# Nanobody mutations against Donghicola acetolactate synthase

Target, possibly a single domain of the enzyme: MSVVRISVFVALFGAATTAAGQEGAPTVPSGLDLSLQEVILENLPDGKVQARYRYLAPDLADAGYDRVAGDFPALCDQYALPELTGQGHDVAHIILSMSDRPVVFGDSDPEAVQFFEAFSVTDATCVWEAF

Starting nanobody: QVQLVESGGGLVQAGGSLRLSCAASGYISNIRAVGWFRQAPGKEREGVAAMNVAIGTTLYADSVKGRFTISRDKGKNTVYLQMDSLKPEDTATYYCAASDRSNGYGEWDHWGQGTQVTVSS

Computed backbone of the complex, before any changes:
């Protein structure tokens, strides 16, 4: 299995150009300030990809899960899936996370507040995964 | 601790209906999702229906779509599974399960003891 990390920092020239993959400020239903820490891609055996979109949300602990729960499907449908599709990926799964502070992927930080949700892609739409 | 107790199982003829109930008690304010699983003898346990209670979205196994409906009564802390158009293949022990807010994808932390559903031809 191949895992590809994409961390994108772009200095824009001109008013119309935005960083590829991450602007640092998606608009979500909760209104919470989010920025994309990184995207991790994993190639699956059938030629599809699984993507992890890891967001930072400094105010997450104060917001709580209930306030931000609706942000996950919005991030998936409006930001992650369109970006991955635009890059030519055939996406099977998208895992979205929010953390109130940076945590290295694979590490745990008992001080960090983190929430996760996963989606499968069906008919170009994110479908909440429970199983 | 969260406790889940299923009820409503029984014997029903094919084409019939049952409604399963799952009463939840304990520290239920930390629950983000509730669901129903089933296991027939000699088979692996499989997910049947789930609801993310914060997002307000549901998911059904393909084998039950259009026949089963998950719902809840927030005031009674009870989750239901309405099972219509039952088939002999739906015969299984049905389990209620719940997932905590801070757990990872696919994690189900709390389980009931199960209730038997038997669908006769």
């Amino acid at each position: 299995m191949s895992v590809v990390r994409i961390s994108v920092f772009v200095a824009l020239f001109g008013a119309a150009t935005t960083a590829a993959g991450q602007e640092g400020a998606p608009t979500v239903p909760s209104g919470l300030d989010l920025s994309l820490q990184e995207v991790i891609l994993e190639n699956l055996p059938d030629g599809k990809v699984q993507a992890r979109y890891r967001y930072l949300a400094p105010d997450l602990a104060d917001a709580g899960y209930d306030r931000v729960a609706g942000d996950f499907p919005a991030l998936c449908d409006q930001y992650a899936l369109p970006e991955l599709t635009g890059q030519g990926h055939d996406v099977a799964h998208i895992i979205l996370s929010m953390s109130d502070r940076p945590v290295v992927f694979g590490d745990s930080d008992p001080e960090a507040v983190q929430f996760f949700e996963a989606f499968s892609v069906t008919d170009a739409t994110c479908v909440w995964e429970a199983f | 601790q969260v406790q889940l107790v299923e009820s409503g199982g029984g014997l029903v003829q094919a084409g019939g209906s049952l409604r399963l109930s799952c009463a939840a008690s304990g520290y239920i304010s930390n629950i983000r999702a509730v669901g129903w699983f089933r296991q027939a003898p000699g088979k692996e346990r499989e997910g049947v229906a789930a609801m993310n209670v914060a997002i307000g979205t549901t998911l059904y196994a393909d084998s039950v779509k259009g026949r089963f409906t998950i719902s809840r009564d927030k005031g009674k802390n009870t989750v239901y599974l309405q099972m219509d158009s039952l088939k002999p293949e739906d015969t299984a022990t049905y389990y209620c399960a719940a997932s905590d807010r801070s757990n990872g994808y696919g994690e189900w932390d709390h389980w009931g003891q199960g209730t038997q559903v038997t669908v006769s031809s």

The target site comprises a helical patch (Tyr65, Asp66, Ala69, Pro73), a strand around Glu117, and the C-terminal stretch from Trp128 to Phe131. The nanobody's Arg32 and Arg101 form salt bridges with target Glu117 and Asp66, respectively, while its CDR2 spans the helical patch and the C-terminal aromatics.

All structures and binding changes here are computational predictions, unconfirmed by measurement. Numbering runs sequentially along each chain and follows no antibody scheme. Each design is compared with its parent, the best design up to that point.

## A33W

According to the prediction, the A33W variant binds far worse than the parent. Ala33 in CDR1 rests against target Trp128, and with tryptophan there the nanobody has no reliable modelled placement. A rigid indole probably cannot fit so close to the target's own. Ala33 stays.

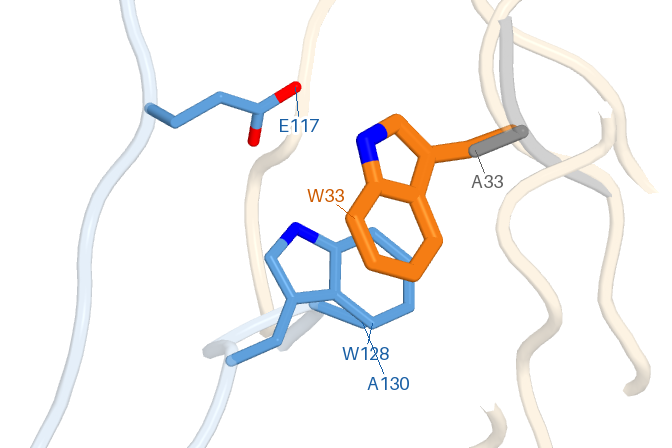
A33W overlaid on the parent's pose, with the old side chain gray, the new one orange, and target Glu117, Trp128 and Ala130 blue. In every panel, a dashed line is a polar contact in that particular model; the text follows the consensus of the predictions, so the two can differ.

## L59I

L59I is likely a wash. Leu59 in CDR2 lies along target Glu129, Ala130 and Phe131, whereas isoleucine meets Trp128 instead. Moving the branch point seems to trade one packing surface for a comparable one, and Leu59 is retained.

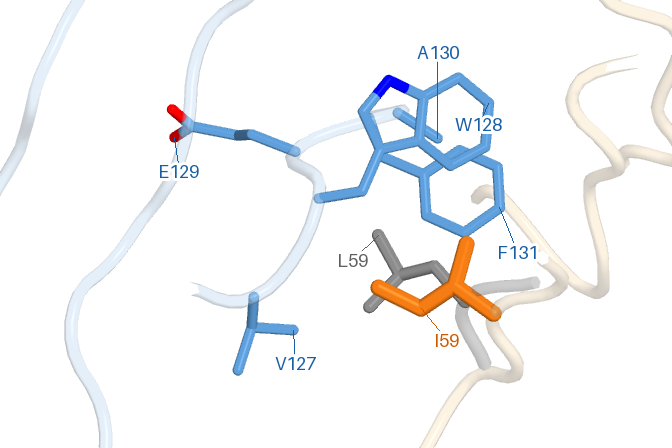
L59I beside target residues Val127 through Phe131.

## R101K

Once R101K is made, the predicted interaction is essentially preserved. At this CDR3 position, lysine reproduces both arginine's packing against target Tyr65 and its salt bridge to Asp66. Either long, positive side chain appears to serve, and the parent keeps Arg101.

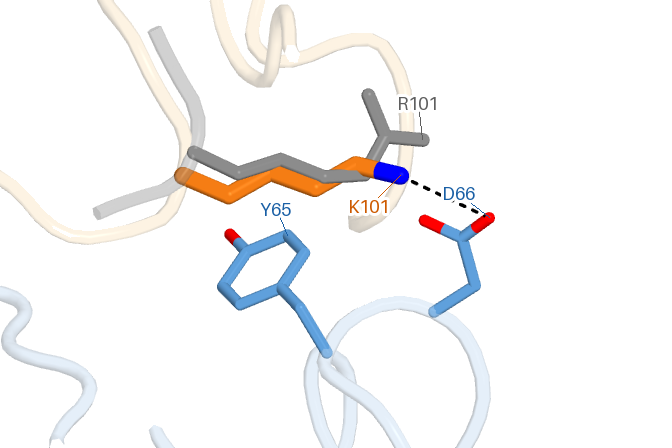
R101K with target Tyr65 and Asp66.

## N103S

The N103S variant is predicted to bind better than the parent. Neither residue at this CDR3 position touches the target consistently, so the contacts do not explain the gain. Ser103 is carried forward.

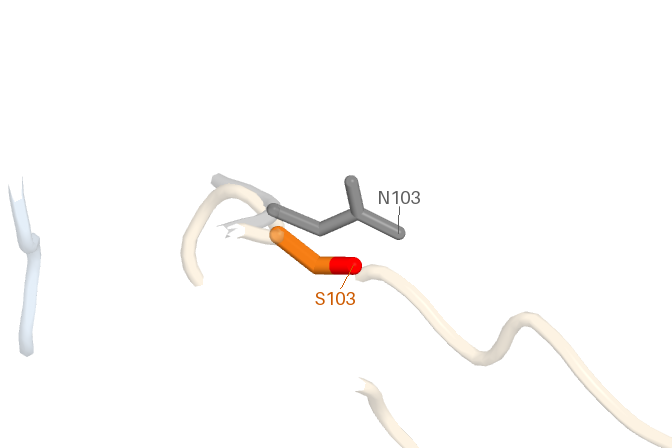
N103S, with no target residue near enough to draw.

## G104P

G104P is likely a major setback. Gly104 in CDR3 only grazes target Phe116, and proline makes no lasting contact. So little packing is lost that the backbone is the more plausible cause: proline's ring may forbid a loop shape that glycine allows. The mutation is dropped.

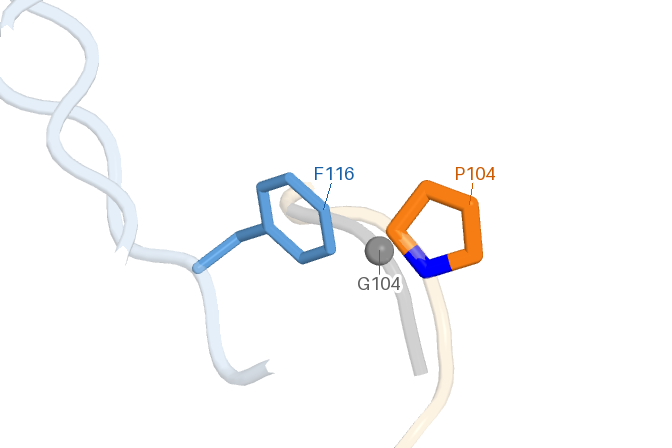
G104P near target Phe116.

## N52D

With N52D in place, the modelled interaction is badly undermined. Asn52 in CDR2 hydrogen-bonds to target Tyr65 and Glu117 while leaning on Trp128. Aspartate keeps the Tyr65 bond and the Trp128 contact, but replaces a hydrogen-bond donor with a negative charge beside Glu117, which probably repels it.

Nearby packing shifts too. Binder Ala54 gains target Asp66, binder Ile55 trades Pro73 for Gly70, and binder Tyr105 loses Glu117. Asn52 stays.

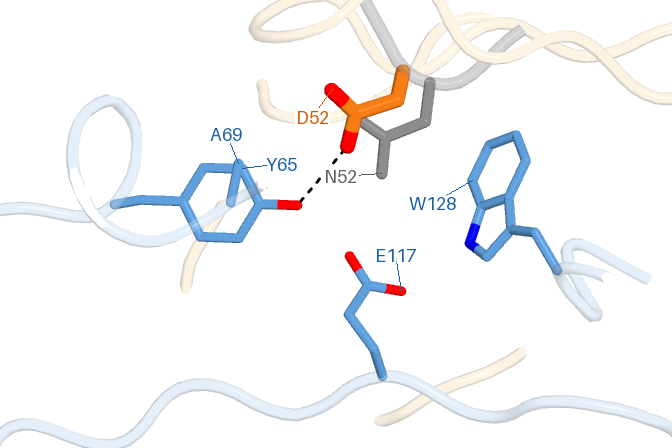
N52D among target Tyr65, Ala69, Glu117 and Trp128.

## Y105A

The prediction has Y105A binding about as well as the parent. Tyr105 in CDR3 contacts target Ile95, Glu117 and Ala118, and alanine still reaches the latter two. The aromatic ring and its reach to Ile95 apparently add little net benefit. The parent is unchanged.

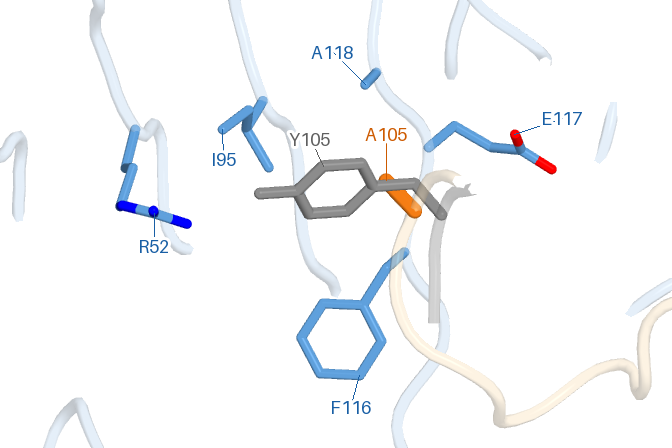
Y105A facing target Ile95, Phe116, Glu117 and Ala118.

## I55L/R101V

I55L/R101V is likely an improvement. In CDR2, Leu55 keeps isoleucine's contacts with target Ala69 and Pro73 and adds Gly70. In CDR3, Val101 gives up the salt bridge to target Asp66 but holds Tyr65 and picks up Phe115.

Elsewhere, binder Leu59 gains target Trp128 and Glu129, and binder Trp108 gains Phe131, while binder Ala54 and Tyr105 lose Tyr65 and Glu117, respectively. Added nonpolar packing may outweigh the lost charge pair, though neither mutation can be credited alone. Both are carried forward.

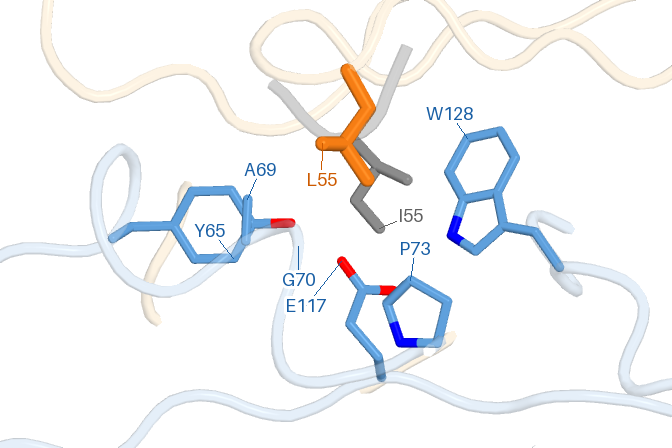
I55L against target Ala69, Gly70 and Pro73.

## N52S

Once N52S is made, computed binding weakens sharply. Serine still touches target Trp128 but loses asparagine's hydrogen bond to Tyr65, presumably because it is too short. Packing also lapses between binder Arg32 and target Glu117, and between binder Leu59 and target Glu129. Being neutral and polar seems insufficient here, and Asn52 remains.

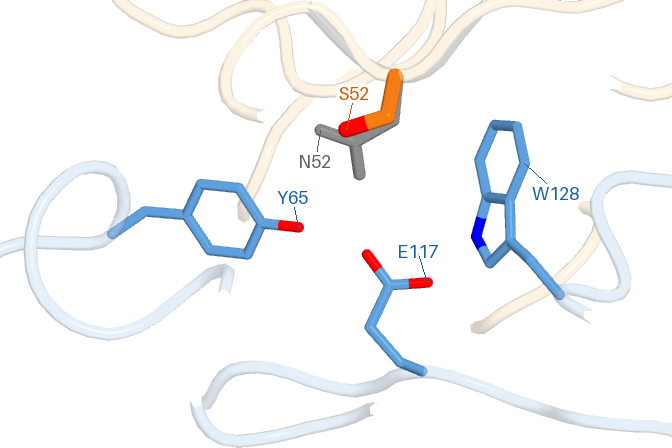
N52S with target Tyr65, Glu117 and Trp128.

## V101M/G104V

According to the prediction, V101M/G104V binds far worse than the parent. Met101 keeps valine's contact with target Phe115 but loses Tyr65, and Val104 lacks glycine's light touch on target Phe116. Binder Arg32, Leu55 and Thr57 also lose packing against target Glu117, Gly70 and Trp128, respectively.

A β-branched residue at 104 may strain CDR3, as proline may have done, but methionine could also be responsible. Neither mutation is kept.

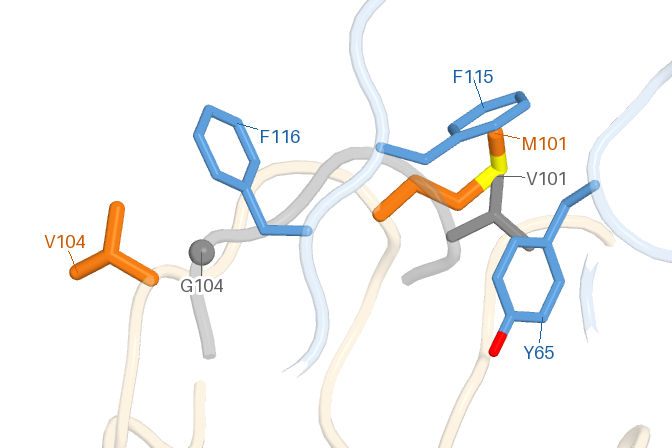
V101M/G104V beside target Tyr65, Phe115 and Phe116.

## A50F

A50F is likely a large step backward. Ala50 in CDR2 sits against target Trp128 and Phe131. Phenylalanine touches both and adds Ala130, but the nanobody's framework Phe37 loses its contact with target Phe131. The new ring probably crowds an aromatic cluster that already fits around a methyl group. Ala50 stays.

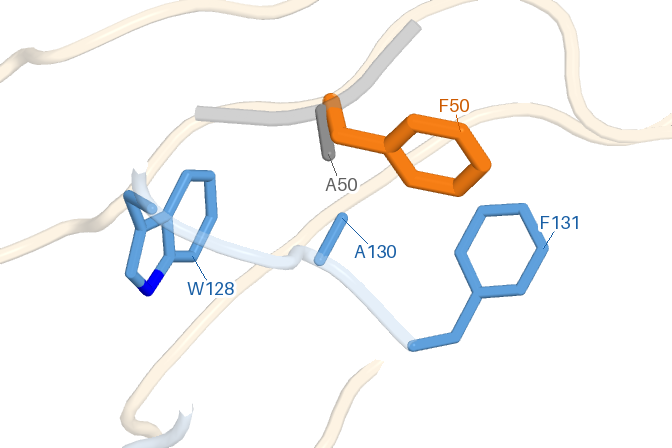
A50F among target Trp128, Ala130 and Phe131.

## Y105P

With Y105P, the predicted interaction is strengthened. The binder residue keeps target Ala118 and exchanges Ile95 for Phe116. Proline's compact ring may suit this strand while steadying CDR3. Since alanine made little difference in an earlier parent, simply removing tyrosine is an unlikely explanation. Pro105 is carried forward.

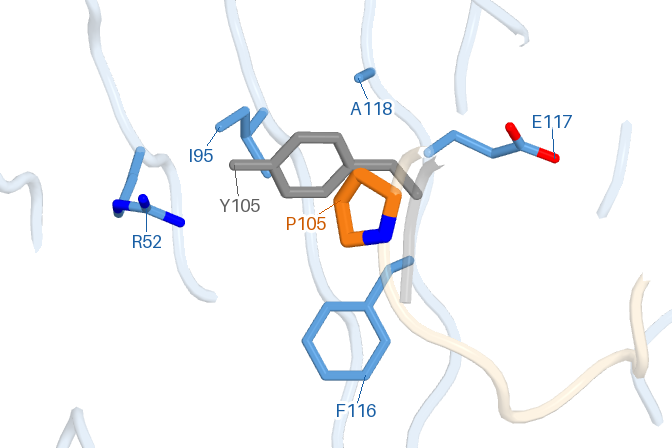
Y105P alongside target Ile95, Phe116, Glu117 and Ala118.

## A33M

The A33M variant is predicted to bind much like the parent. Methionine maintains the contact with target Trp128 and extends to Ala130, with no evident benefit. Its flexible chain can presumably bend into space that tryptophan cannot use. The parent keeps Ala33.

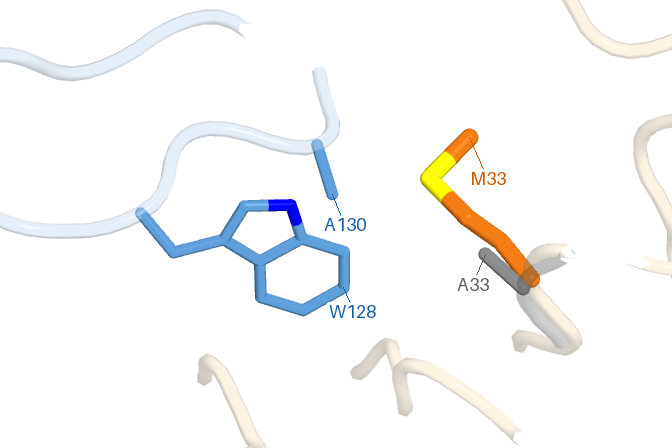
A33M next to target Trp128 and Ala130.

## N52Q/P105Y

N52Q/P105Y is likely a severe setback. Binder Gln52 retains the hydrogen bond to target Tyr65 and the packing against Trp128, but loses the bond to Glu117. Binder Tyr105 returns from target Phe116 to Ile95, and binder Ala54 loses Asp66.

Glutamine's extra methylene may misplace the amide, but this design also reverses a favorable mutation, so the loss cannot be apportioned. Both mutations are dropped.

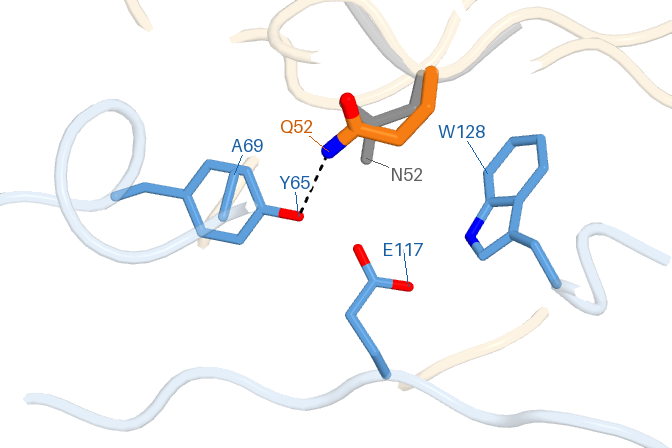
N52Q among target Tyr65, Ala69, Glu117 and Trp128.

## T57M/G106M

Once T57M/G106M is made, modelled binding stays near the parent's. Met57 in CDR2 meets target Trp128 as threonine does. In CDR3, Gly106 only brushes target Ala130 and Phe131, whereas methionine lies against both and Glu129.

Binder Leu55 and Pro105 gain target Pro73 and Glu117, while binder Ala54 and Trp108 lose target Asp66 and Phe131, respectively. These changes may cancel, and the parent stands.

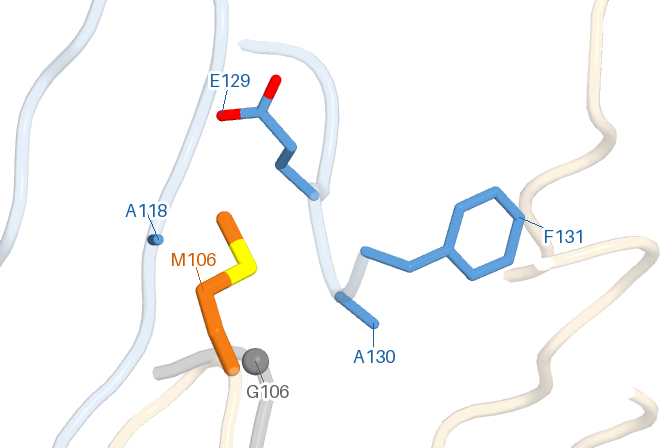
G106M near target Ala118, Glu129, Ala130 and Phe131.

## L59R/G104L

The prediction puts L59R/G104L roughly level with the parent. Binder Arg59 keeps leucine's contacts with target Trp128, Ala130 and Phe131, swaps Glu129 for Val127, and hydrogen-bonds to the Trp128 backbone. Binder Leu104 settles against target Phe116, which glycine only skims, so position 104 need not always be glycine.

Binder Arg32 gains a hydrogen bond to the target Phe116 backbone but loses its salt bridge and packing with Glu117. Binder Pro105 gains target Glu117, and binder Trp108 loses Phe131. The trade appears even, and neither mutation is kept.

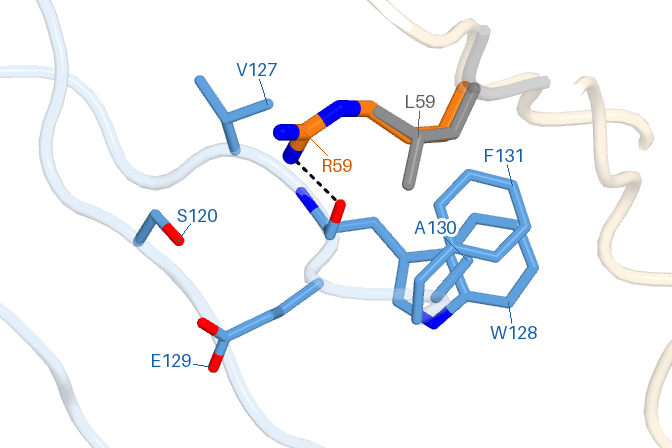
L59R beside target Ser120 and Val127 through Phe131.

## I55L/R101V/N103S/Y105P

The best design combines these four mutations. It is predicted to bind far better than the starting nanobody, and its interface is modelled with confidence.

Final nanobody: QVQLVESGGGLVQAGGSLRLSCAASGYISNIRAVGWFRQAPGKEREGVAAMNVALGTTLYADSVKGRFTISRDKGKNTVYLQMDSLKPEDTATYYCAASDVSSGPGEWDHWGQGTQVTVSS

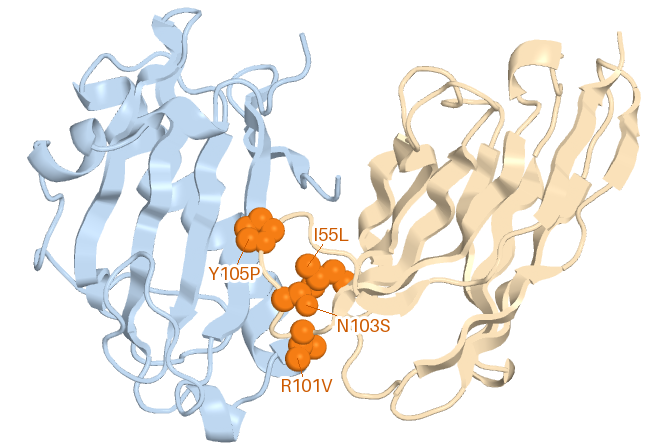
The final complex, with the target pale blue, the nanobody pale orange and the mutated side chains as orange spheres.

## What this target wants from a binder

The predictions favor a precise polar center surrounded by compact, nonpolar side chains. Binder Asn52 hydrogen-bonds to target Tyr65 and Glu117, and every design replacing it fares far worse. Binder Arg32 supplies a positive partner for Glu117, though it is never mutated directly.

Against target Trp128 and Phe131, the models favor a small residue at binder position 50 and a small or flexible one at 33, with binder Phe37, Leu59 and Trp108 completing the packing. Positions 57, 59 and 106 tolerate the substitutions tried, without gain.

Binder Leu55 and Val101 are favored as a pair over the target's helical patch and Phe115. CDR3 does best with Pro105 against target Phe116 and Ala118, and with Ser103, whose benefit is unexplained.

The predictions argue against aromatic bulk at binder positions 33 and 50, negative charge or altered length at 52, and proline or possibly valine at 104. Extra contacts from a larger side chain do not by themselves improve predicted binding, so check what its neighbors lose.